# A nanobody interface on an Acinetobacter DUF2314 protein

A lone tryptophan sits on a β-strand of the target, a DUF2314 domain-containing protein from Acinetobacter, in a site formed largely of strands and loops. The binder is a 121-residue nanobody. All structures and outcomes here are computational predictions rather than measurements.

Target sequence: MYSLLDCIAQNNEHPTTFHIPDAEDIAQLKVGDFAKIVFLYDETVHTPHGVPVNSERMWIKITEINNSEFKGELDNEPNNKKLSLGMDIKFETKHICNVNFN

Starting nanobody: QVQLVETGGGSVQAGDSLTLSCAASERIDSFDELGWYRQVPGKEREPVAALFLSTGFANYADSVEGRFTISRDNAKNTMYLRMSSLKPEDTAVYYCAAERKVPGGKREPYWGQGTQVTVSS

Backbone model:
Amino acid sequence: MYSLLDCIAQNNEHPTTFHIPDAEDIAQLKVGDFAKIVFLYDETVHTPHGVPVNSERMWIKITEINNSEFKGELDNEPNNKKLSLGMDIKFETKHICNVNFN
Amino acid sequence: QVQLVETGGGSVQAGDSLTLSCAASERIDSFDELGWYRQVPGKEREPVAALFLSTGFANYADSVEGRFTISRDNAKNTMYLRMSSLKPEDTAVYYCAAERKVPGGKREPYWGQGTQVTVSS
Repeated sequence: MYSLLDCIAQNNEHPTTFHIPDAEDIAQLKVGDFAKIVFLYDETVHTPHGVPVNSERMWIKITEINNSEFKGELDNEPNNKKLSLGMDIKFETKHICNVNFN
Repeated sequence: QVQLVETGGGSVQAGDSLTLSCAASERIDSFDELGWYRQVPGKEREPVAALFLSTGFANYADSVEGRFTISRDNAKNTMYLRMSSLKPEDTAVYYCAAERKVPGGKREPYWGQGTQVTVSS
């Protein structure tokens, strides 16, 4: 089981150590662009090198945009076996910690 | 391109403390993971400490747990390894590392040049 970090709330709590995109950059996102999302895990998972982690920041290739709601496909290989490359992910503007324009 | 430059290595006595610095040419928070590795001649490079930037979780090798601390200063684009209670077996070349995931399923690892730490008994 996983959840998504509220990156706006995290930025408010840690403004010098956790950055988020400008609202202008988020507003320019289109289908085919990428958004970086922080996945939070209920339990520790391990990297291929055996390092325990309880979160991962991964890119989503955007497939749908409806106002502040997004759908996309997971674009990085996750360490959490309950996730898979290409999996459909729903997220909101508040979950975005970085953008990449295709 | 990302450059990582270690400083702070040197020779110390057992029981001393030493802090390594690693200056990055990009913002530290642009990476997903930060880390320190070490290598003794004739052995494989081994992980020492890792810092996962999404939540600030830090992990340490068993041999350094409780003695070493990884940290960062985003304003200076620098990560650190504070080493206390140093032992002769901590003698190694220490490498800082940073990594981020990029679109297309790829990872971009970056390594520093290494700095020697020598601990005498």

Numbering is sequential along each chain. Substitutions are always in the nanobody, and each mutant is compared with the parent sequence, the best design up to that point.

## The binding loops and the target's strands

In the F52L/G104Y mutant, the predicted interaction with the target is greatly strengthened. The starting design has no reliably modelled complex. Now L52 in CDR2 rests against target V53, while Y104 in CDR3 covers target F34 and hydrogen-bonds to target N102 and, through backbone, D75. Both substitutions enter the parent sequence, their contributions unresolved.

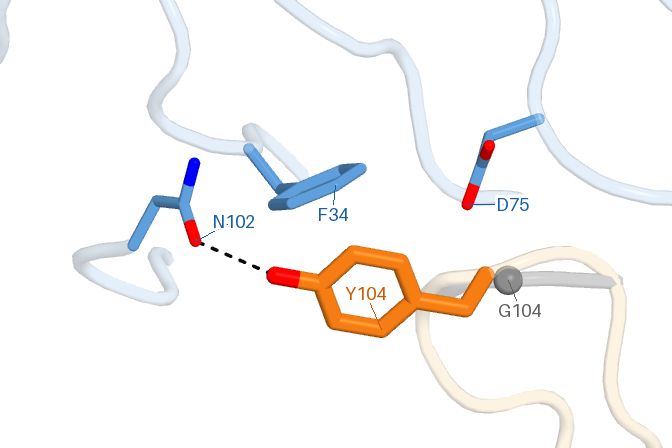
G104Y beside target F34, D75 and N102, with the old side chain gray, the new one orange and target residues blue. Each close-up shows one of several predicted models, with close polar atoms joined by dashes; a bond that most other predictions lack is treated as absent in the text.

P103V is predicted to be strongly unfavorable for binding. P103 lies against target F34, W59 (the lone tryptophan) and N100; with valine, no dependable complex emerges. In this sequence, CDR3 may rely on proline's rigidity.

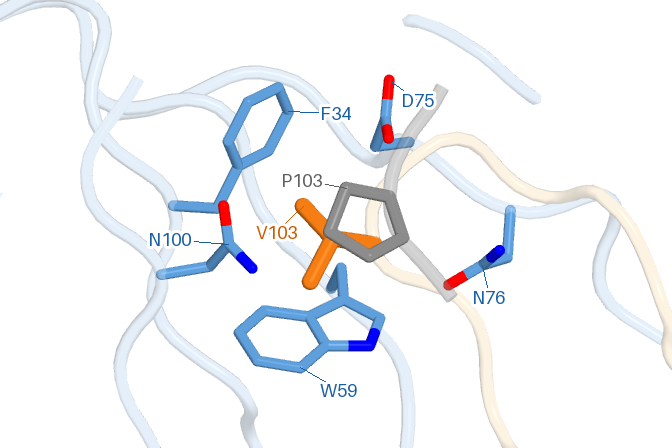
P103V laid onto the parent complex, near target F34, W59 and N100.

F31T/L52I/V102I is predicted to bind far more loosely than the parent sequence. The backbone hydrogen bonds from position 31 in CDR1 to target R57 and from position 102 to target N76 persist, and I52 reaches target V51 as well as V53. Nanobody F57 leaves target N54, but the contacts scarcely explain so large a decline.

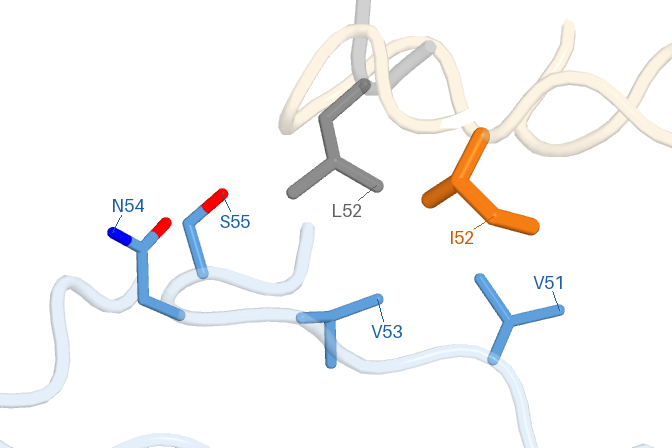
L52I near target V51 and V53.

With L53D/K106R, the parent sequence is expected to remain the better binder. L53 only grazes target F18 and R57, whereas D53 hydrogen-bonds to target S55 and lies against R57. However, R106 lacks the backbone bond from K106 to target N76, nanobody S54 leaves target V38 and R57, and nanobody F57 leaves target N54. These losses may outweigh the gains.

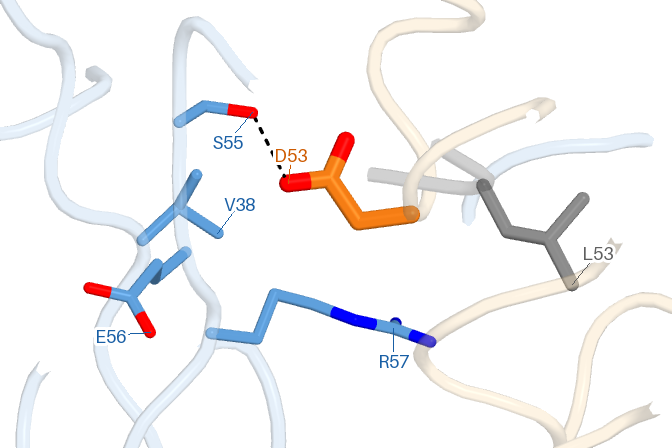
L53D near target S55 and R57.

Predicted affinity after V102P/K106G is reduced. Both original residues form backbone hydrogen bonds with target N76. The mutant docks differently, with P102 against target F34, W59 and N100, and G106 bonded backbone to backbone with target D75. Proline has no amide hydrogen to donate, which may encourage this shift.

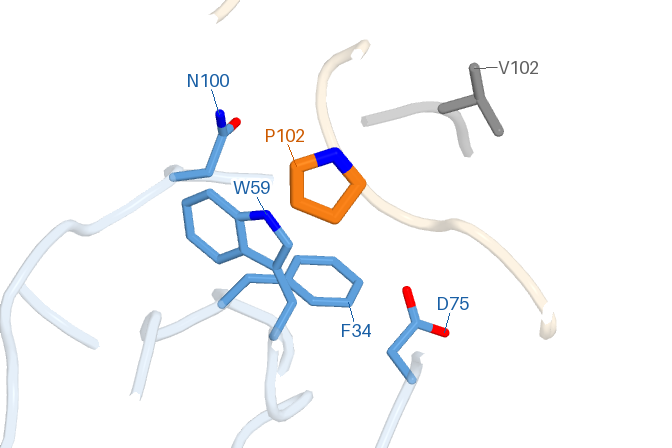
V102P near target F34, W59 and N100, with the old binder laid onto the new arrangement.

Once D32P/F57V is in the sequence, computed affinity is much lower. In the parent, D32 forms salt bridges with target K36 and R57, and F57 leans on target N54. The mutant lacks both the charge and the ring and cannot be placed reliably; either loss could be responsible.

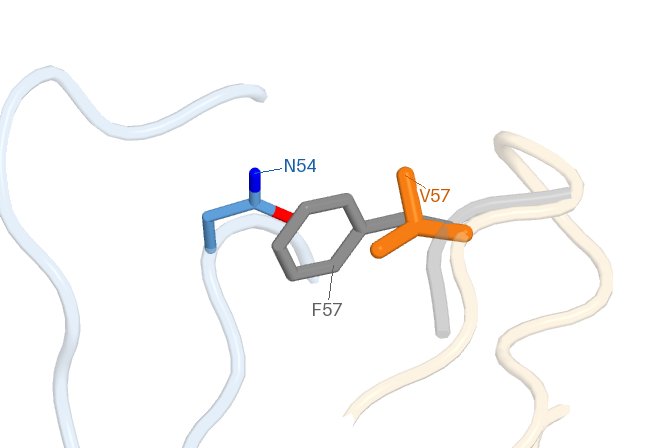
F57V laid onto the parent complex, beside target N54.

In the L52F/T55N/F57W mutant, the modelled interaction is weakened. F52 still meets target V53, N55 remains as marginal as T55, and W57 extends from target N54 to P52. Nanobody N59 gains target V51, but nanobody S54 loses target V38, suggesting that the added bulk displaces CDR2.

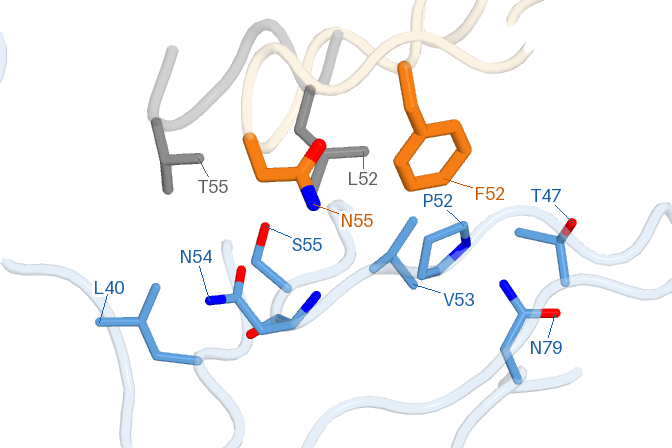
L52F and T55N near target V53, N54 and S55.

## CDR3 and the target's surrounding loops

Y104S is predicted to be unfavorable for binding. Serine keeps the backbone bond to target D75 and adds a side-chain bond there, but gives up target F34 and N102. Hydrogen bonds from nanobody D29, K101 and G105 to target H19, K36 and D75, respectively, also disappear. A side chain long enough to cover F34 seems to steady the wider interface.

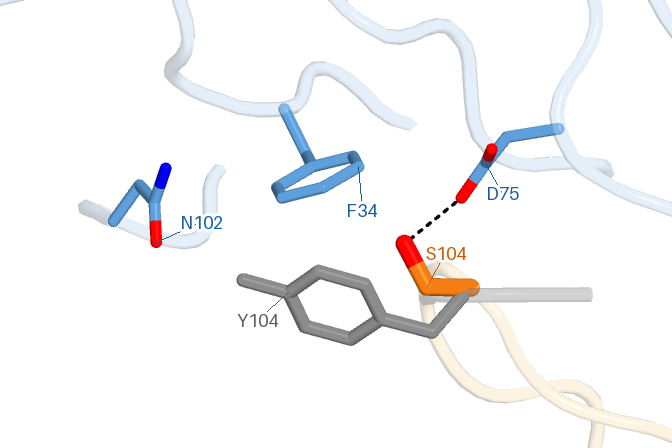
Y104S beside target F34, D75 and N102.

P109Y is predicted to bind more tightly than the parent sequence. P109 makes no lasting contact, whereas tyrosine lies against target H49, joined by framework W111, and nanobody R107 gains a hydrogen bond to the backbone of target E77. Reaching the histidine plausibly extends the interface, and Y109 is retained.

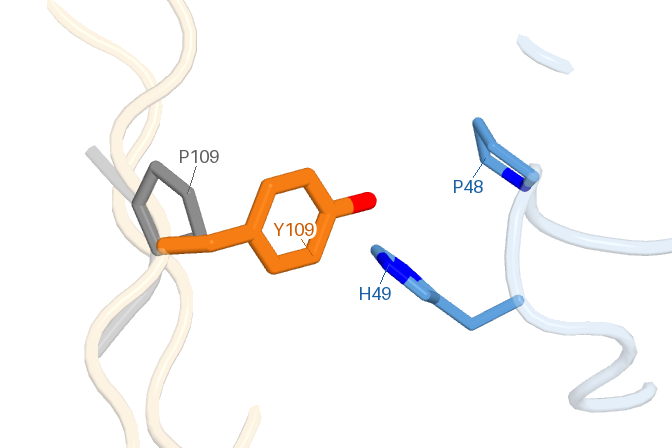
P109Y beside target P48 and H49.

With K106R alone, the parent sequence is expected to be roughly matched, so lysine stays. Either basic residue supports the backbone bond to target N76. This hints that L53D drove the decline when the two were combined, although the parent has since changed.

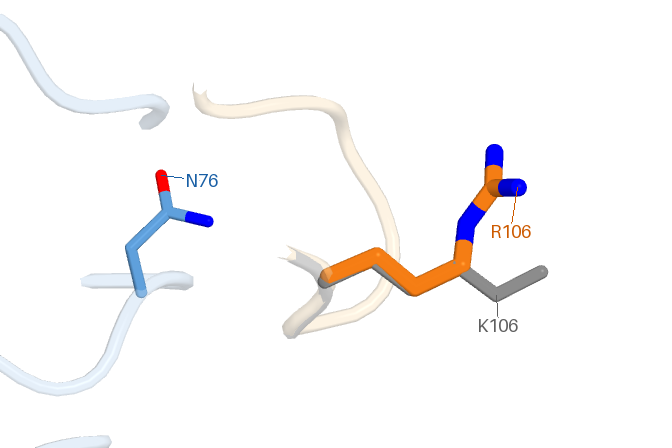
K106R beside target N76.

Predicted affinity after Y109Q is essentially unchanged. Glutamine replaces ring packing against target H49 with a hydrogen bond. Nanobody W111 leaves H49, and nanobody R107 releases target E77 and N79, while nanobody K101 picks up the E77 backbone. Either way of engaging the histidine apparently serves; the parent keeps tyrosine.

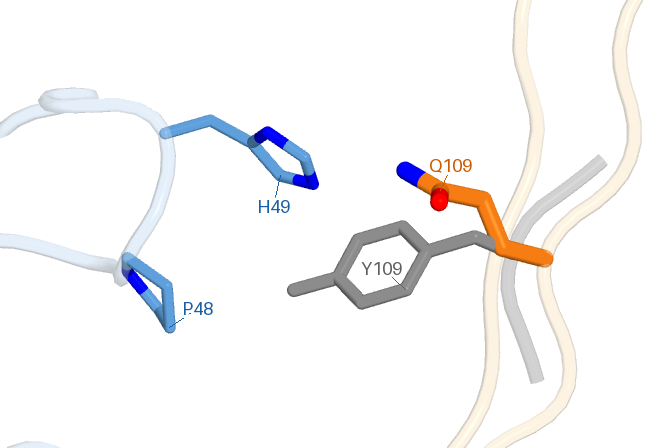
Y109Q beside target P48 and H49.

Once K101E is in the sequence, computed affinity is about the same, and the substitution is not adopted. Reversing the charge removes a salt bridge with target E56, yet preserves backbone bonds to target K36 and W59 and packing against target M58 and N76. These probably matter more than the charge.

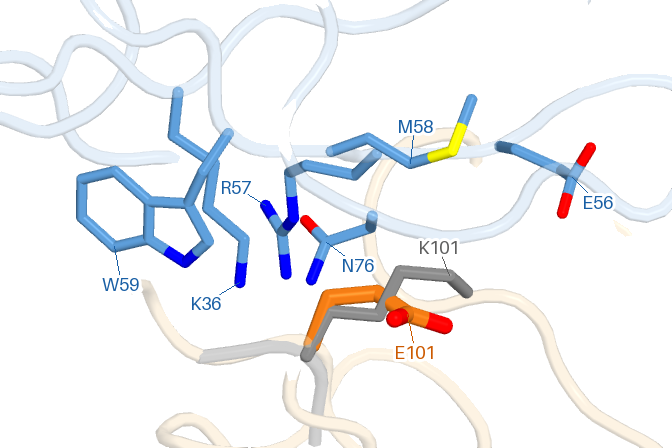
K101E among target K36, E56, M58, W59 and N76.

In the V102L mutant, the predicted interaction is strengthened, and leucine joins the parent sequence. Both residues make the same backbone bond to target N76, and nanobody R107 loses its bond to target E77. The contacts leave this gain unexplained.

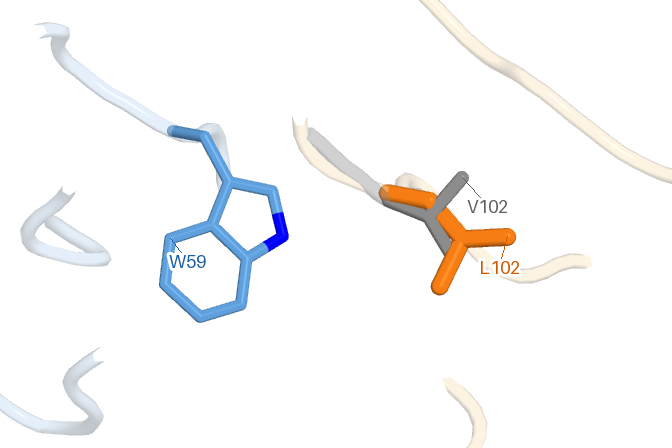
V102L near target W59.

## The tryptophan patch and the surface around target V38

G56N/P103V is predicted to be neutral for binding and is set aside. Position 56 has no persistent contact as either residue, while V103 takes proline's place against target F34, W59 and N100. Nanobody S54 trades its bond to target S55 for a backbone bond to Q10, nanobody F57 meets target N54, and nanobody R107 pairs with target E56. Tolerance of V103 thus appears to depend on context, perhaps on the intervening L102 and Y109.

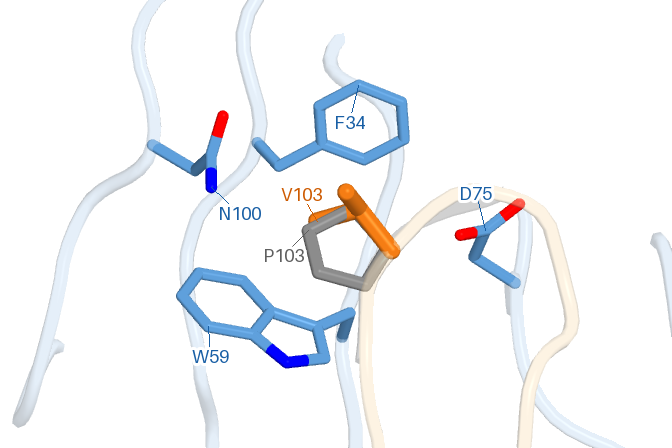
P103V against target F34, W59 and N100.

S54K/P103Q is expected to bind far more loosely than the parent sequence, and yields no credible complex. S54 fits against target V38 and R57 and hydrogen-bonds to S55; lysine would bring bulk and positive charge beside that arginine. Glutamine would place a polar amide on the aromatic patch of target F34 and W59. Either could be disruptive.

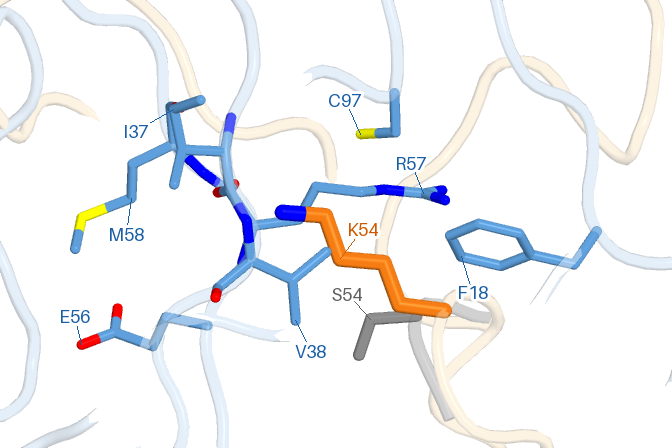
S54K laid onto the parent complex, near target F18, V38 and R57.

With S54G, the parent sequence is expected to be about equalled, and serine remains. Glycine loses the bond to target S55 and merely brushes target L5, Q10, F18, V38 and R57. The hydroxyl therefore seems dispensable.

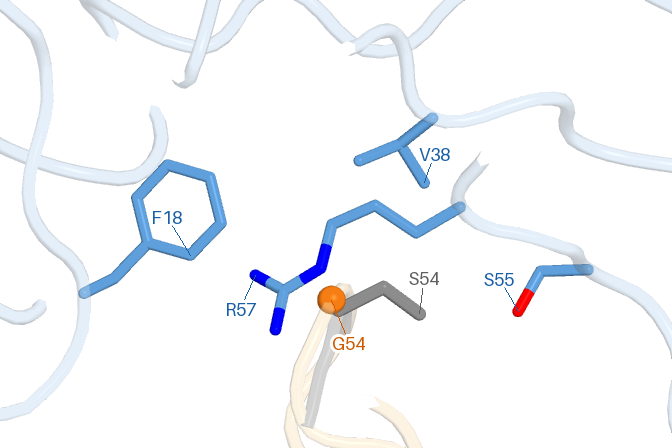
S54G near target V38, S55 and R57.

Predicted affinity after S54A/P103V/Y104R is improved, and all three substitutions are kept. A54 maintains packing against target V38 and R57, exchanging the S55 bond for a backbone bond to target Q10. V103 occupies the tryptophan patch. R104 loses target N102 but retains F34 and the backbone bond to D75, its long side chain apparently standing in for the ring. Nanobody F57 gains target N54 as nanobody A50 leaves target V51. No single substitution can be credited.

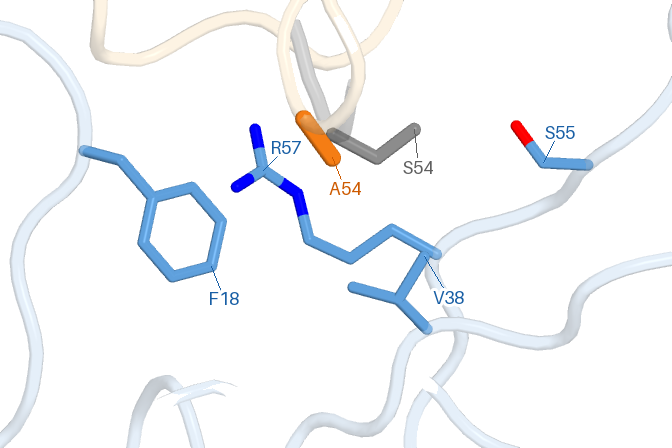
S54A near target V38, S55 and R57.

Once F31P/D32T/L102F is in the sequence, computed affinity is much lower, with no reliable placement on the target. Proline may disturb the backbone bond from F31 to target R57, and threonine cannot reproduce the salt bridges from D32 to target K36 and R57. Phenylalanine may also crowd position 102, whose backbone bond holds target N76. These effects cannot be separated.

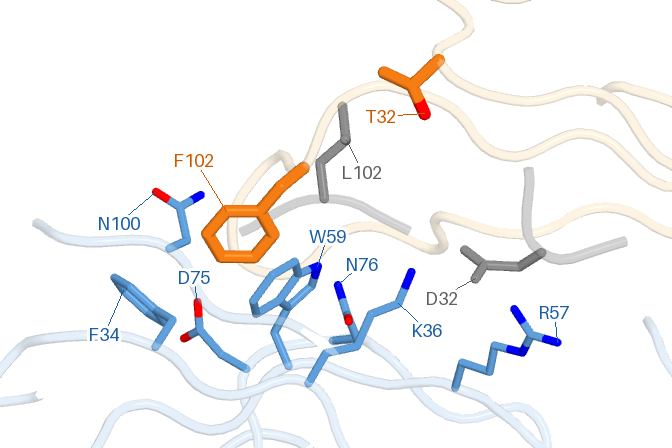
L102F and D32T near target K36, R57, W59 and N76.

## The interface as a whole

The best design carries F52L/S54A/V102L/P103V/G104R/P109Y. It is predicted to bind far better than the starting nanobody, through a confidently modelled interface.

Final nanobody: QVQLVETGGGSVQAGDSLTLSCAASERIDSFDELGWYRQVPGKEREPVAALLLATGFANYADSVEGRFTISRDNAKNTMYLRMSSLKPEDTAVYYCAAERKLVRGKREYYWGQGTQVTVSS

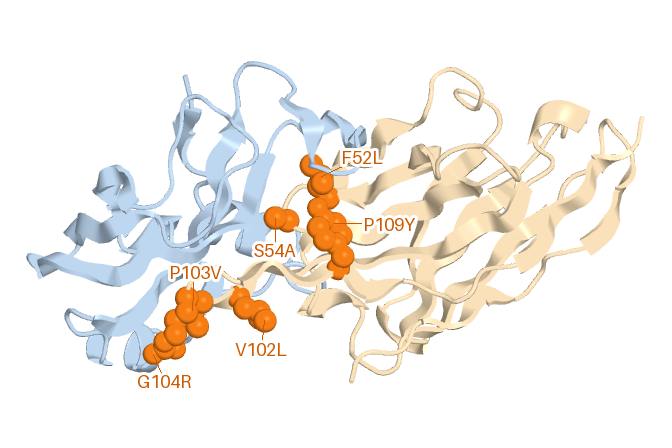
The final complex, with the target pale blue, the nanobody pale orange and side chains that differ from the start as orange spheres.

The predictions favor a CDR3 whose backbone, from positions 101 to 106, hydrogen-bonds to target K36, W59, D75 and N76. Leucine is preferred to valine at 102. Position 103 suits a compact nonpolar residue against target F34 and W59, either proline or, in some contexts, valine. Position 104 needs the reach of tyrosine or arginine to cover F34. Target H49 is served by tyrosine or glutamine at 109, and framework Y37 and P47 lie against target V51.

In the other loops, the models favor aspartate at 32 facing target K36 and R57, leucine at 52 against target V53, a small residue at 54 beside target V38, and phenylalanine at 57 against target N54. They argue against shortening 104 to serine. On the weaker evidence of combined substitutions, they also discourage removing the charge at 32, placing proline or phenylalanine at 102, making 103 polar, and adding bulk or charge to CDR2.